# A minibinder for a Planctomycetia BON domain-containing protein

The target is a BON domain-containing protein from Planctomycetia, or possibly one domain of it.

Target sequence: MKSTSSHQLTTLSRKASMKADSRNEITRAAREVLSASSVRELRFLRVDGNTSHLELTGRVGSYYHKQLAQETIRQVARGMQMVNRVQVTA

Starting binder sequence: SKELEAVLRFLRSPEGQRVLRMAEEQIRNGAITSEDQADDFRANAYAMALHEAGLPVDWSPPELSEEQRRTMEAALREVARERGGLLAALLN

Modelled complex:
């Protein structure tokens, strides 16, 4: 009963239609959680969503903040893969 | 390899250790529980290590190659032996 791999055909059709709205909502939520963060360096980061992943861009002053940004948006990413292109400008 | 050396050097550094502590907390909290989530961490850490070493880097490719994954896993296994604790979830 724990197999989840057998629903691919139906999922693909529904996913194409409903996933676009969900991706837009997830992207908006990720932008909001970063802009509302108590950590200043996260508030200037950008999030873009596409058909396969969320993409983070911007600049931070440490590797710690680069990782923190990724973990912060993970809470709202709903399983979307994340690509962390935030640059560290130490 | 120079990539392995770069990853080990980063993970042993103060900055790398701070990043590892964040990952350990996420494992403890249950926020990192799947291979896909661990893979996100490994890819990000690999990019950080190469950047710190001055090596060419794509700042978080969507997925590590098999060779890159093996390099990152080998480095994590070595560092986990040194630290003990929760890093096992970042390994196969």
């Amino acid at each position: 009963m724990k197999s989840t791999s057998s629903h691919q055909l139906t999922t693909l059709s529904r996913k194409a239609s409903m996933k676009a709205d969900s991706r837009n909502e997830i992207t908006r939520a990720a932008r909001e959680v970063l802009s509302a963060s108590s950590v200043r360096e996260l508030r200037f980061l950008r999030v873009d969503g596409n058909t396969s992943h969320l993409e983070l861009t911007g600049r931070v002053g440490s590797y710690y903040h680069k990782q923190l940004a990724q973990e912060t948006i993970r809470q709202v990413a709903r399983g979307m893969q994340m690509v962390n292109r935030v640059q560290v400008t130490a | 390899s120079k990539e392995l050396e770069a990853v080990l050097r980063f993970l042993r550094s103060p900055e790398g250790q701070r990043v590892l502590r964040m990952a350990e907390e996420q494992i403890r909290n249950g926020a990192i529980t799947s291979e896909d989530q661990a893979d996100d961490f490994r890819a990000n850490a690999y990019a950080m290590a190469l950047h710190e070493a001055g090596l060419p880097v794509d700042w978080s490719p969507p997925e590590l190659s098999e060779e890159q994954r093996r390099t990152m896993e080998a480095a994590l296994r070595e560092v986990a032996r040194e630290r003990g604790g929760l890093l096992a979830a970042l390994l196969n």

However plausible they seem, the structures and binding effects described here are computed predictions, not measurements.

## The binder's second and third helices

Step 1 changes Arg18 to Ser in helix 2 of the binder, and predicted affinity falls relative to the parent, the best design so far. Neither sequence can be placed on the target with confidence, so contacts cannot explain the cost of removing this long, charged side chain.

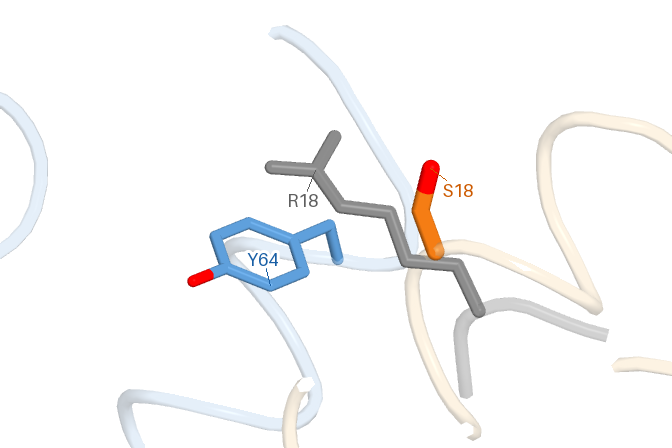
Binder Arg18 (gray) changed to Ser (orange), with target Tyr64 (blue). Dashes in these pictures mark polar contacts in a single prediction; some don't hold up in repeat predictions, and the text doesn't count them.

In step 2, Asn44 to Arg in helix 3 is predicted to impair binding. A short amide gives way to a long, positive side chain, and the binding mode stays uncertain.

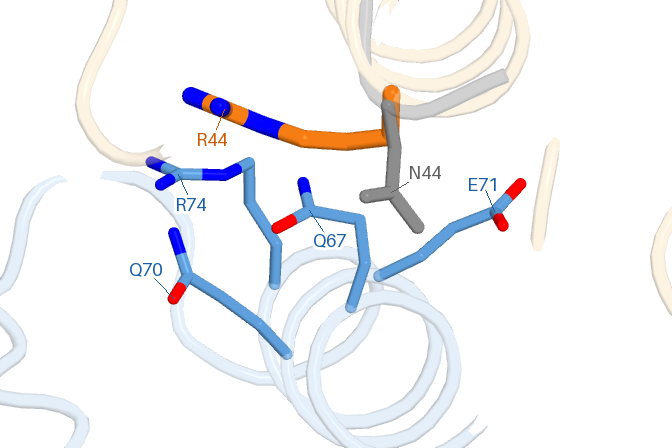
Asn44 to Arg with target Gln67, Gln70, Glu71 and Arg74, the parent overlaid on the new pose.

Step 3 combines Phe41 to Thr in helix 3 with two loop changes, Ala31 to Val and Asp58 to Glu, and comes out behind in the prediction. Losing the ring is the largest chemical difference, but no reliable structure ties the result to it.

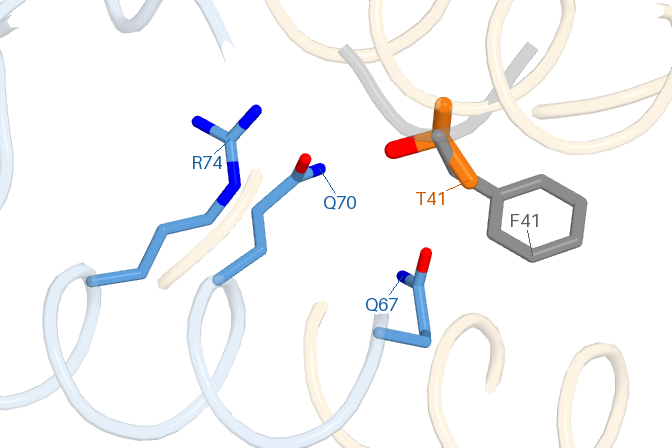
Phe41 to Thr with target Gln67, Gln70 and Arg74.

With Asn44 to Gln, step 4, predicted affinity falls. The amide is kept and extended by one carbon, yet the binder still has no well-defined position.

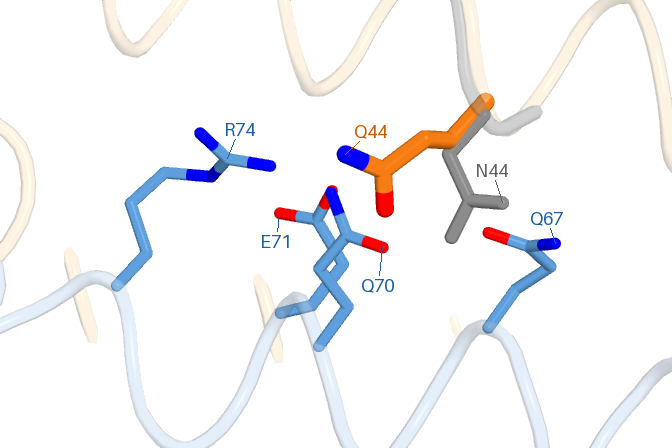
Asn44 to Gln with target Gln67, Gln70, Glu71 and Arg74, the parent overlaid on the new pose.

Step 5 pairs Gln26 to Met in helix 2 with Phe41 to Lys, and is predicted to impair binding. A polar site turns nonpolar and an aromatic one becomes charged, in a complex too uncertain to interpret.

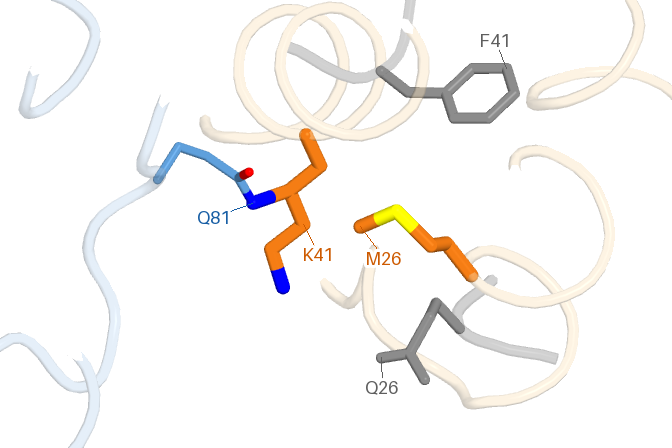
Phe41 to Lys and Gln26 to Met with target Gln81, the parent overlaid on the new pose.

Step 6 makes Glu15 to Asn in helix 2 alongside Asn44 to Glu and Glu52 to Ala in helix 3, and predicted affinity falls. Redistributing the negative charge yields no dependable contacts. The starting design remains the parent.

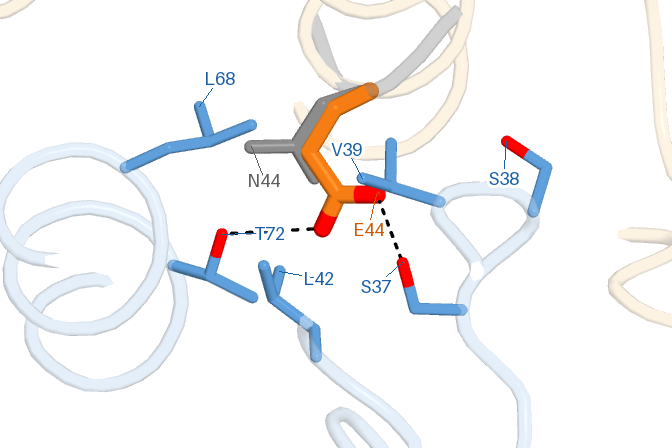
Asn44 to Glu with target residues including Val39, Leu42 and Leu68, the parent overlaid on the new pose.

Step 7 brings together Arg18 to Lys and Met22 to Leu in helix 2 and His51 to Asp in helix 3, and predicted affinity rises sharply. Where the parent has no trustworthy placement, this binder has a definite one. Its Lys18 lies against target Tyr64, Leu22 nestles among target Tyr64, Gln67 and Leu68, and Asp51 both touches and hydrogen-bonds to target Tyr63.

The chemistry is reasonable: lysine's carbon chain can cover an aromatic ring, leucine offers a nonpolar surface with less flexibility than methionine, and a carboxylate is a good hydrogen-bond acceptor. Because the changes arrive together, none can take the credit alone. All three pass into the new parent.

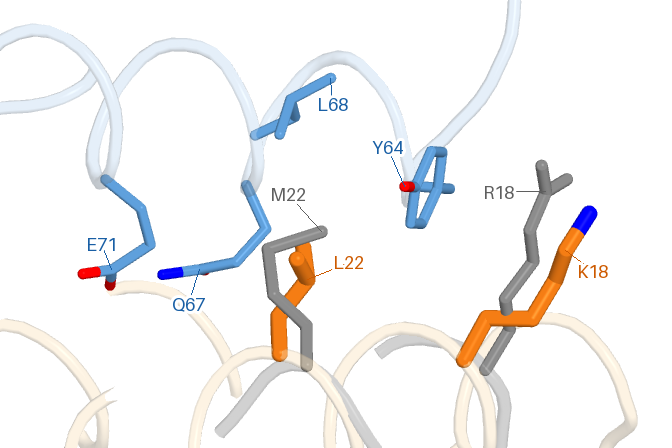
Met22 to Leu and Arg18 to Lys with target Tyr64, Gln67, Leu68 and Glu71.

## The target's Tyr63 helix and Val83 strand

In step 8, Glu15 to Met and the loop change Pro62 to Ser leave the binder far behind in the prediction. In the parent, Glu15 hydrogen-bonds to the backbone of target Tyr63 and Tyr64, while Pro62 rests on target Val83. The variant has no reliable placement. The two tyrosines begin a helix, where exposed backbone NH groups generally welcome a carboxylate. Methionine would serve poorly there, although the loop change may also contribute.

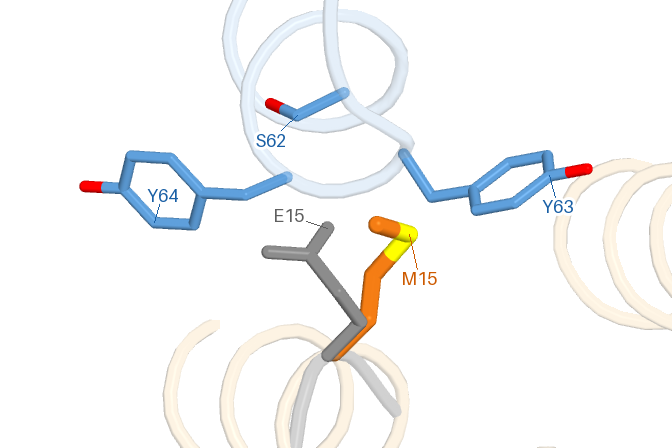
Glu15 to Met with target Ser62, Tyr63 and Tyr64, the variant overlaid on the parent's pose.

Step 9, Asp51 to Phe with Pro62 to Ser, is predicted to impair binding severely. Phenylalanine cannot reproduce the hydrogen bond from the parent's Asp51 to target Tyr63, and serine lacks the ring that meets target Val83. The binding mode again becomes uncertain. Since this step and the previous one share the serine, it could account for much of both losses.

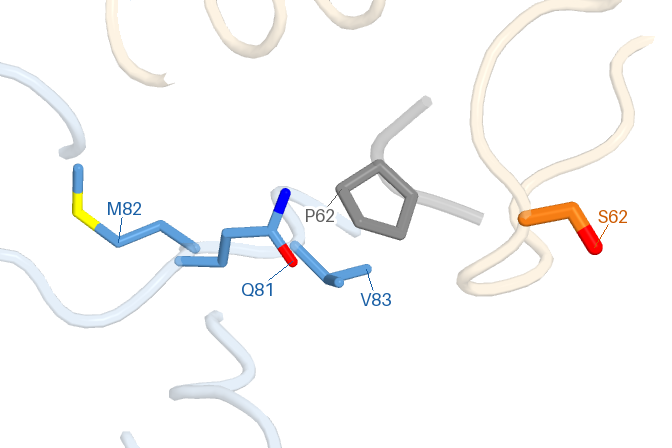
Pro62 to Ser with target Gln81, Met82 and Val83, the variant overlaid on the parent's pose.

Step 10 changes only Phe41 to Leu, and predicted affinity falls steeply. The parent's ring lies against target Gln67, whereas with leucine the binder cannot be positioned confidently. Nonpolar character alone seems insufficient here, and the reach or flat face of the ring may be what counts.

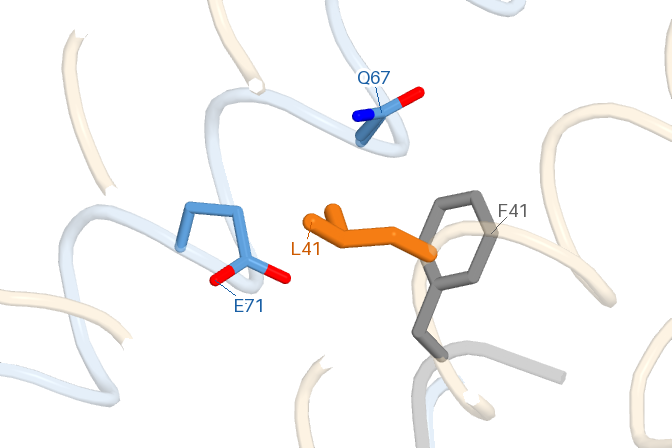
Phe41 to Leu with target Gln67 and Glu71.

Pro62 to Gly, step 11, comes out far behind in the prediction. The proline's contact with target Val83 disappears, and glycine makes no lasting contact of its own. Binder Pro61 now meets Val83, apparently without making up the difference. Proline restricts the backbone and glycine frees it, so the loss may reflect a looser loop as well as a missing surface.

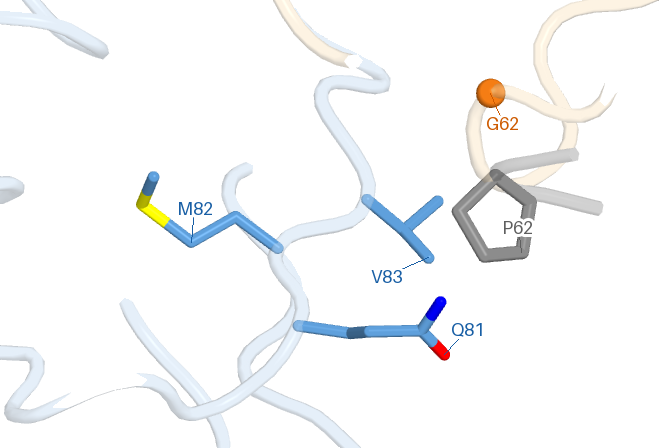
Pro62 to Gly with target Gln81, Met82 and Val83.

Step 12 combines Phe10 to Tyr in helix 1, Gln26 to Glu and Pro62 to Phe, and predicted affinity falls sharply. In the parent, Phe10 touches target Tyr63, Gln26 touches and hydrogen-bonds to target Glu71, and Pro62 sits on Val83. The variant's contacts cannot be read with confidence. An acid facing Glu71 could be repelled, but the added hydroxyl and the bulky replacement for proline are also suspects.

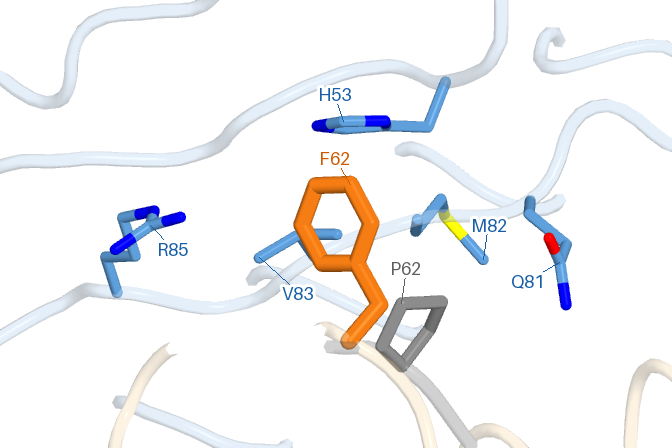
Pro62 to Phe with target residues including Met82, Val83 and Arg85, the variant overlaid on the parent's pose.

In step 13, Phe10 to Met, Glu15 to Asn and the loop change Ser60 to Val are predicted to impair binding greatly. The parent's Ser60 only grazes target Val83 and Arg85, while the other two residues both engage Tyr63. Removing a ring and a charge beside that tyrosine may be why the binder loses its defined position, though the three effects cannot be separated.

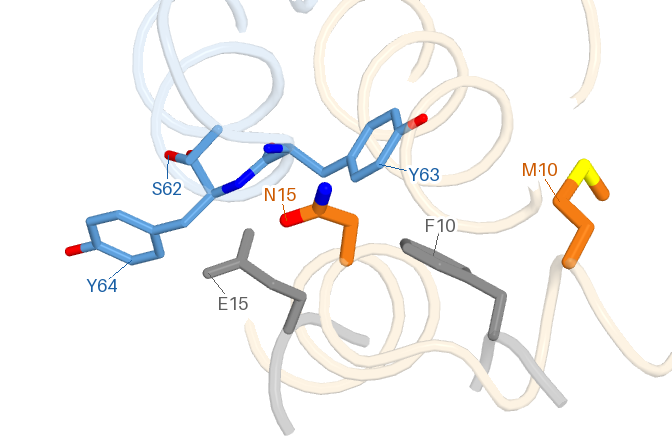
Glu15 to Asn and Phe10 to Met with target Ser62, Tyr63 and Tyr64, the variant overlaid on the parent's pose.

## The surface around target Tyr64

Step 14, Leu22 to His with Asn44 to Gln, comes out far behind in the prediction. The parent's Leu22 fits against target Tyr64, Gln67 and Leu68, whereas its Asn44 merely brushes Gln67, Gln70 and Asn84. A polar ring may suit the leucine's site badly, but with two changes and no dependable complex this remains a guess.

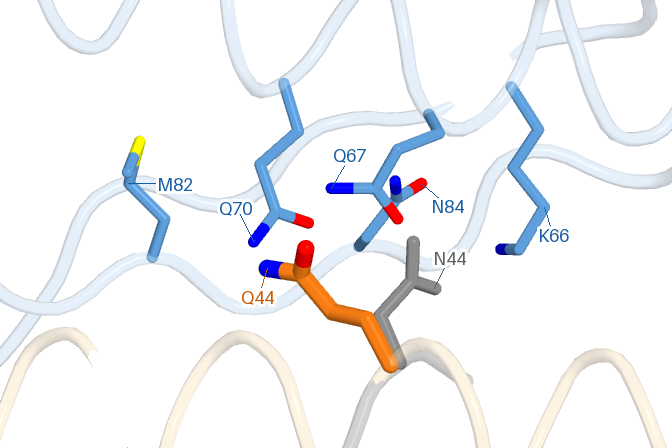
Asn44 to Gln with target residues including Gln67, Gln70 and Asn84, the variant overlaid on the parent's pose.

Step 15 makes the single change Leu22 to Val, and predicted affinity falls steeply. Valine keeps the contacts with target Tyr64 and Gln67 and picks up Glu71, but no longer reaches Leu68. A new hydrogen bond from binder Glu52 to target Tyr63 does not offset the loss. The shorter side chain probably underfills the site, and its branching near the backbone is also less favorable in a helix. The design from step 7 is still the parent.

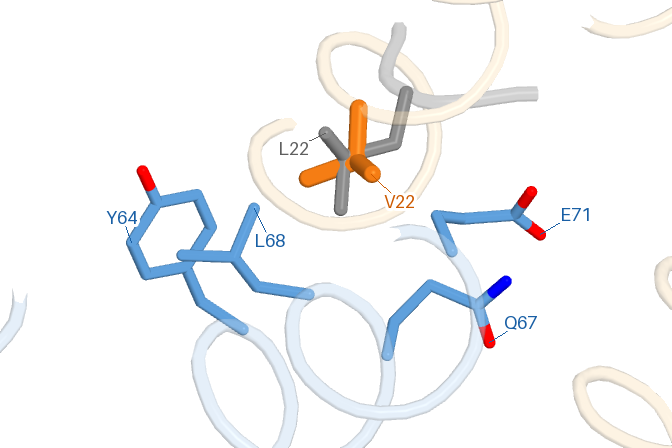
Leu22 to Val with target Tyr64, Gln67, Leu68 and Glu71.

In step 16, Glu15 to Asp and Ala23 to Phe, both in helix 2, put the binder far ahead in the prediction. Glu15 hydrogen-bonds to the backbone of both target tyrosines; Asp15 keeps the bond to Tyr63 and also lies against that residue. A shorter acid may hold the charge at the start of the target helix with less flexibility to lose. Neither alanine nor phenylalanine at position 23 makes a persistent target contact here, so the contacts do not fully explain so large a gain. Both changes are carried forward.

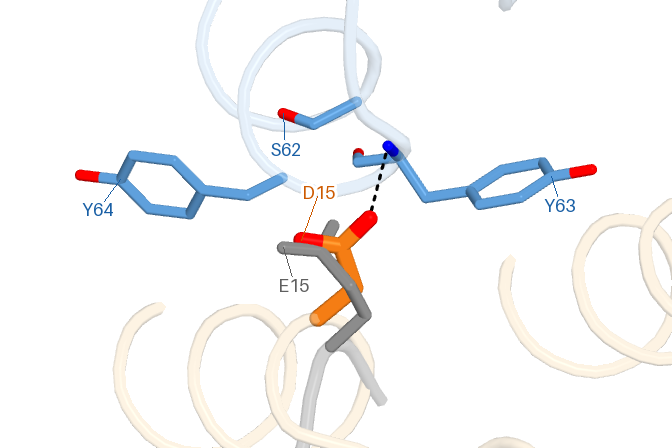
Glu15 to Asp with target Ser62, Tyr63 and Tyr64.

## Target Val83, Gln67 and Glu71

Step 17 changes Pro61 to Trp in the binder's loop, and predicted affinity stays about level. Proline touches target Val83, and tryptophan covers Gln81 as well. Elsewhere, binder Asp15 adds a hydrogen bond to the backbone of target Tyr64, and binder Val19 shifts from Gln67 to the two tyrosines. The extra contact may be balanced by the loss of proline's stiffness. The parent keeps Pro61.

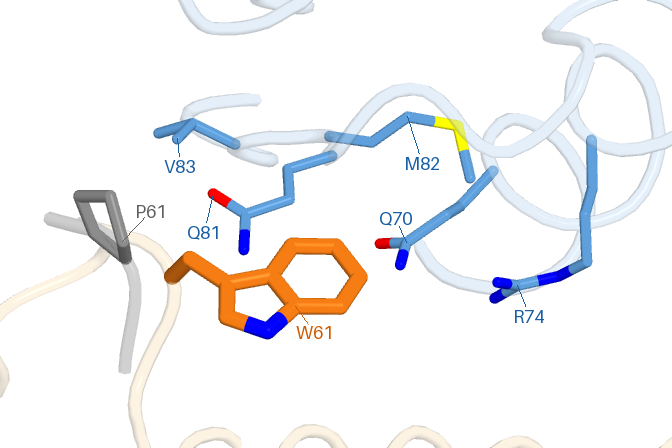
Pro61 to Trp with target residues including Gln81, Met82 and Val83.

Step 18, Phe41 to Tyr, is predicted to improve binding. Phenylalanine lies against target Gln67, whereas tyrosine touches Glu71 and hydrogen-bonds to it, and binder Gln26 gives up its own bond to that glutamate. Binder Asp15 and Val19 rearrange as in step 17, where those shifts bring no net gain. The likeliest source of the benefit is therefore the new hydroxyl, which offers the carboxylate a donor while the ring is preserved. Tyr41 joins the parent.

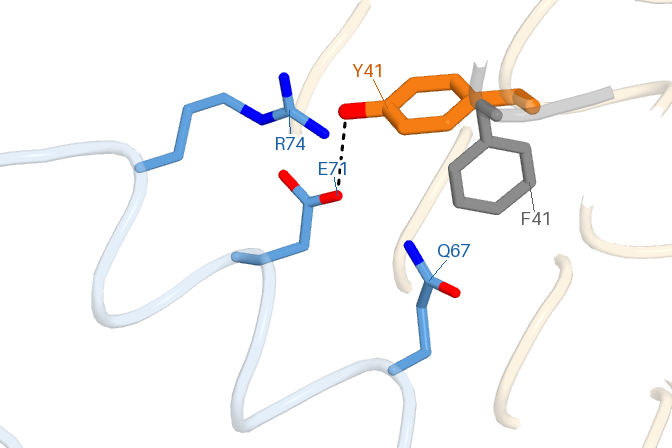
Phe41 to Tyr with target Gln67, Glu71 and Arg74.

With Leu22 to Phe, step 19, predicted affinity falls sharply. The parent's leucine fits among target Tyr64, Gln67, Leu68 and Glu71, while the variant has no well-defined binding mode. The ring may be too large or too rigid for the site. Taken with the valine result, this suggests a need for a particular shape as well as nonpolar surface, and Leu22 stays.

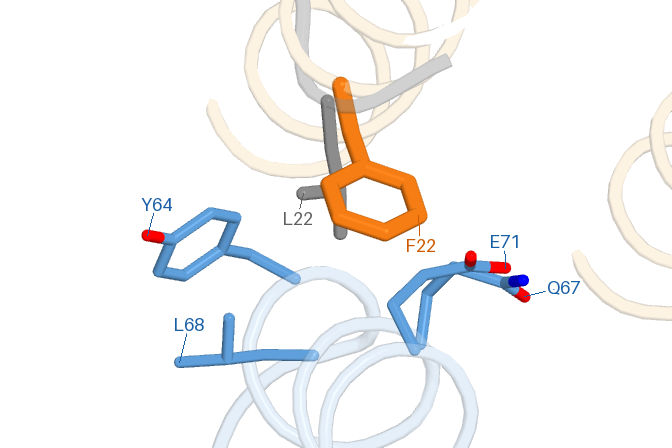
Leu22 to Phe with target Tyr64, Gln67, Leu68 and Glu71, the variant overlaid on the parent's pose.

## The whole interface

The best design is that of step 18, which comes out far ahead of the start in the prediction and has a confidently modelled interface. It carries Glu15 to Asp, Arg18 to Lys, Met22 to Leu, Ala23 to Phe, Phe41 to Tyr and His51 to Asp.

Final binder sequence: SKELEAVLRFLRSPDGQKVLRLFEEQIRNGAITSEDQADDYRANAYAMALDEAGLPVDWSPPELSEEQRRTMEAALREVARERGGLLAALLN

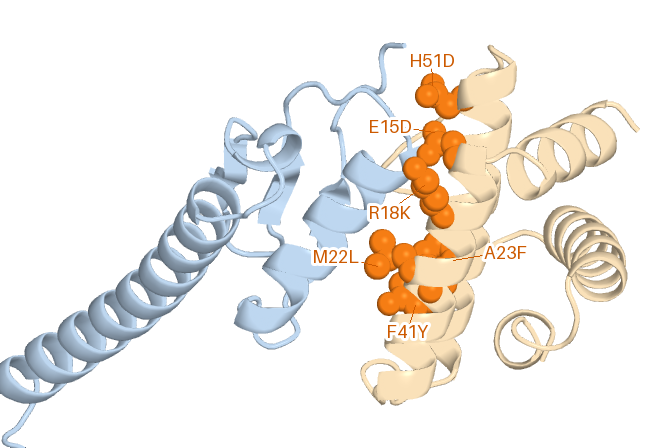
The final complex, with the target in pale blue, the binder in pale orange and the side chains that differ from the start as orange spheres.

The predictions favor a binder that covers the target helix from Tyr63 to Glu71, with hydrogen bonds at both ends of that stretch and close packing between them. At the tyrosine end, they favor acids at binder positions 15 and 51: Asp15 bonds to the backbone of Tyr63 and Tyr64, and Asp51 to Tyr63. Binder Phe10, Lys18, Val19 and Met48 supply carbon surface around the tyrosines, and the backbone of Glu52 adds a bond to Tyr63. These assignments rest on the modelled structure and on combined changes, so their individual weights are unknown.

Single changes give firmer guidance at three binder positions. Position 22 does best with leucine, which spans target Tyr64, Gln67, Leu68 and Glu71. Position 41 favors an aromatic ring, preferably tyrosine with its donor for Glu71. Position 62 favors proline over glycine, perhaps for the shape of the loop, since it is not among the final design's main contacts. In that design, binder Phe23, Gln26 and Trp59 complete the surface against target Gln67, Glu71 and Lys66, respectively.

The predictions argue against a smaller or bulkier residue at binder position 22, removing the ring at 41 and loosening the loop at 62. Less directly, they argue against neutralizing positions 15 and 51 or setting an acid opposite target Glu71. Added bulk at position 61 brings no predicted benefit: this target appears to reward fit and well-placed polar groups more than size.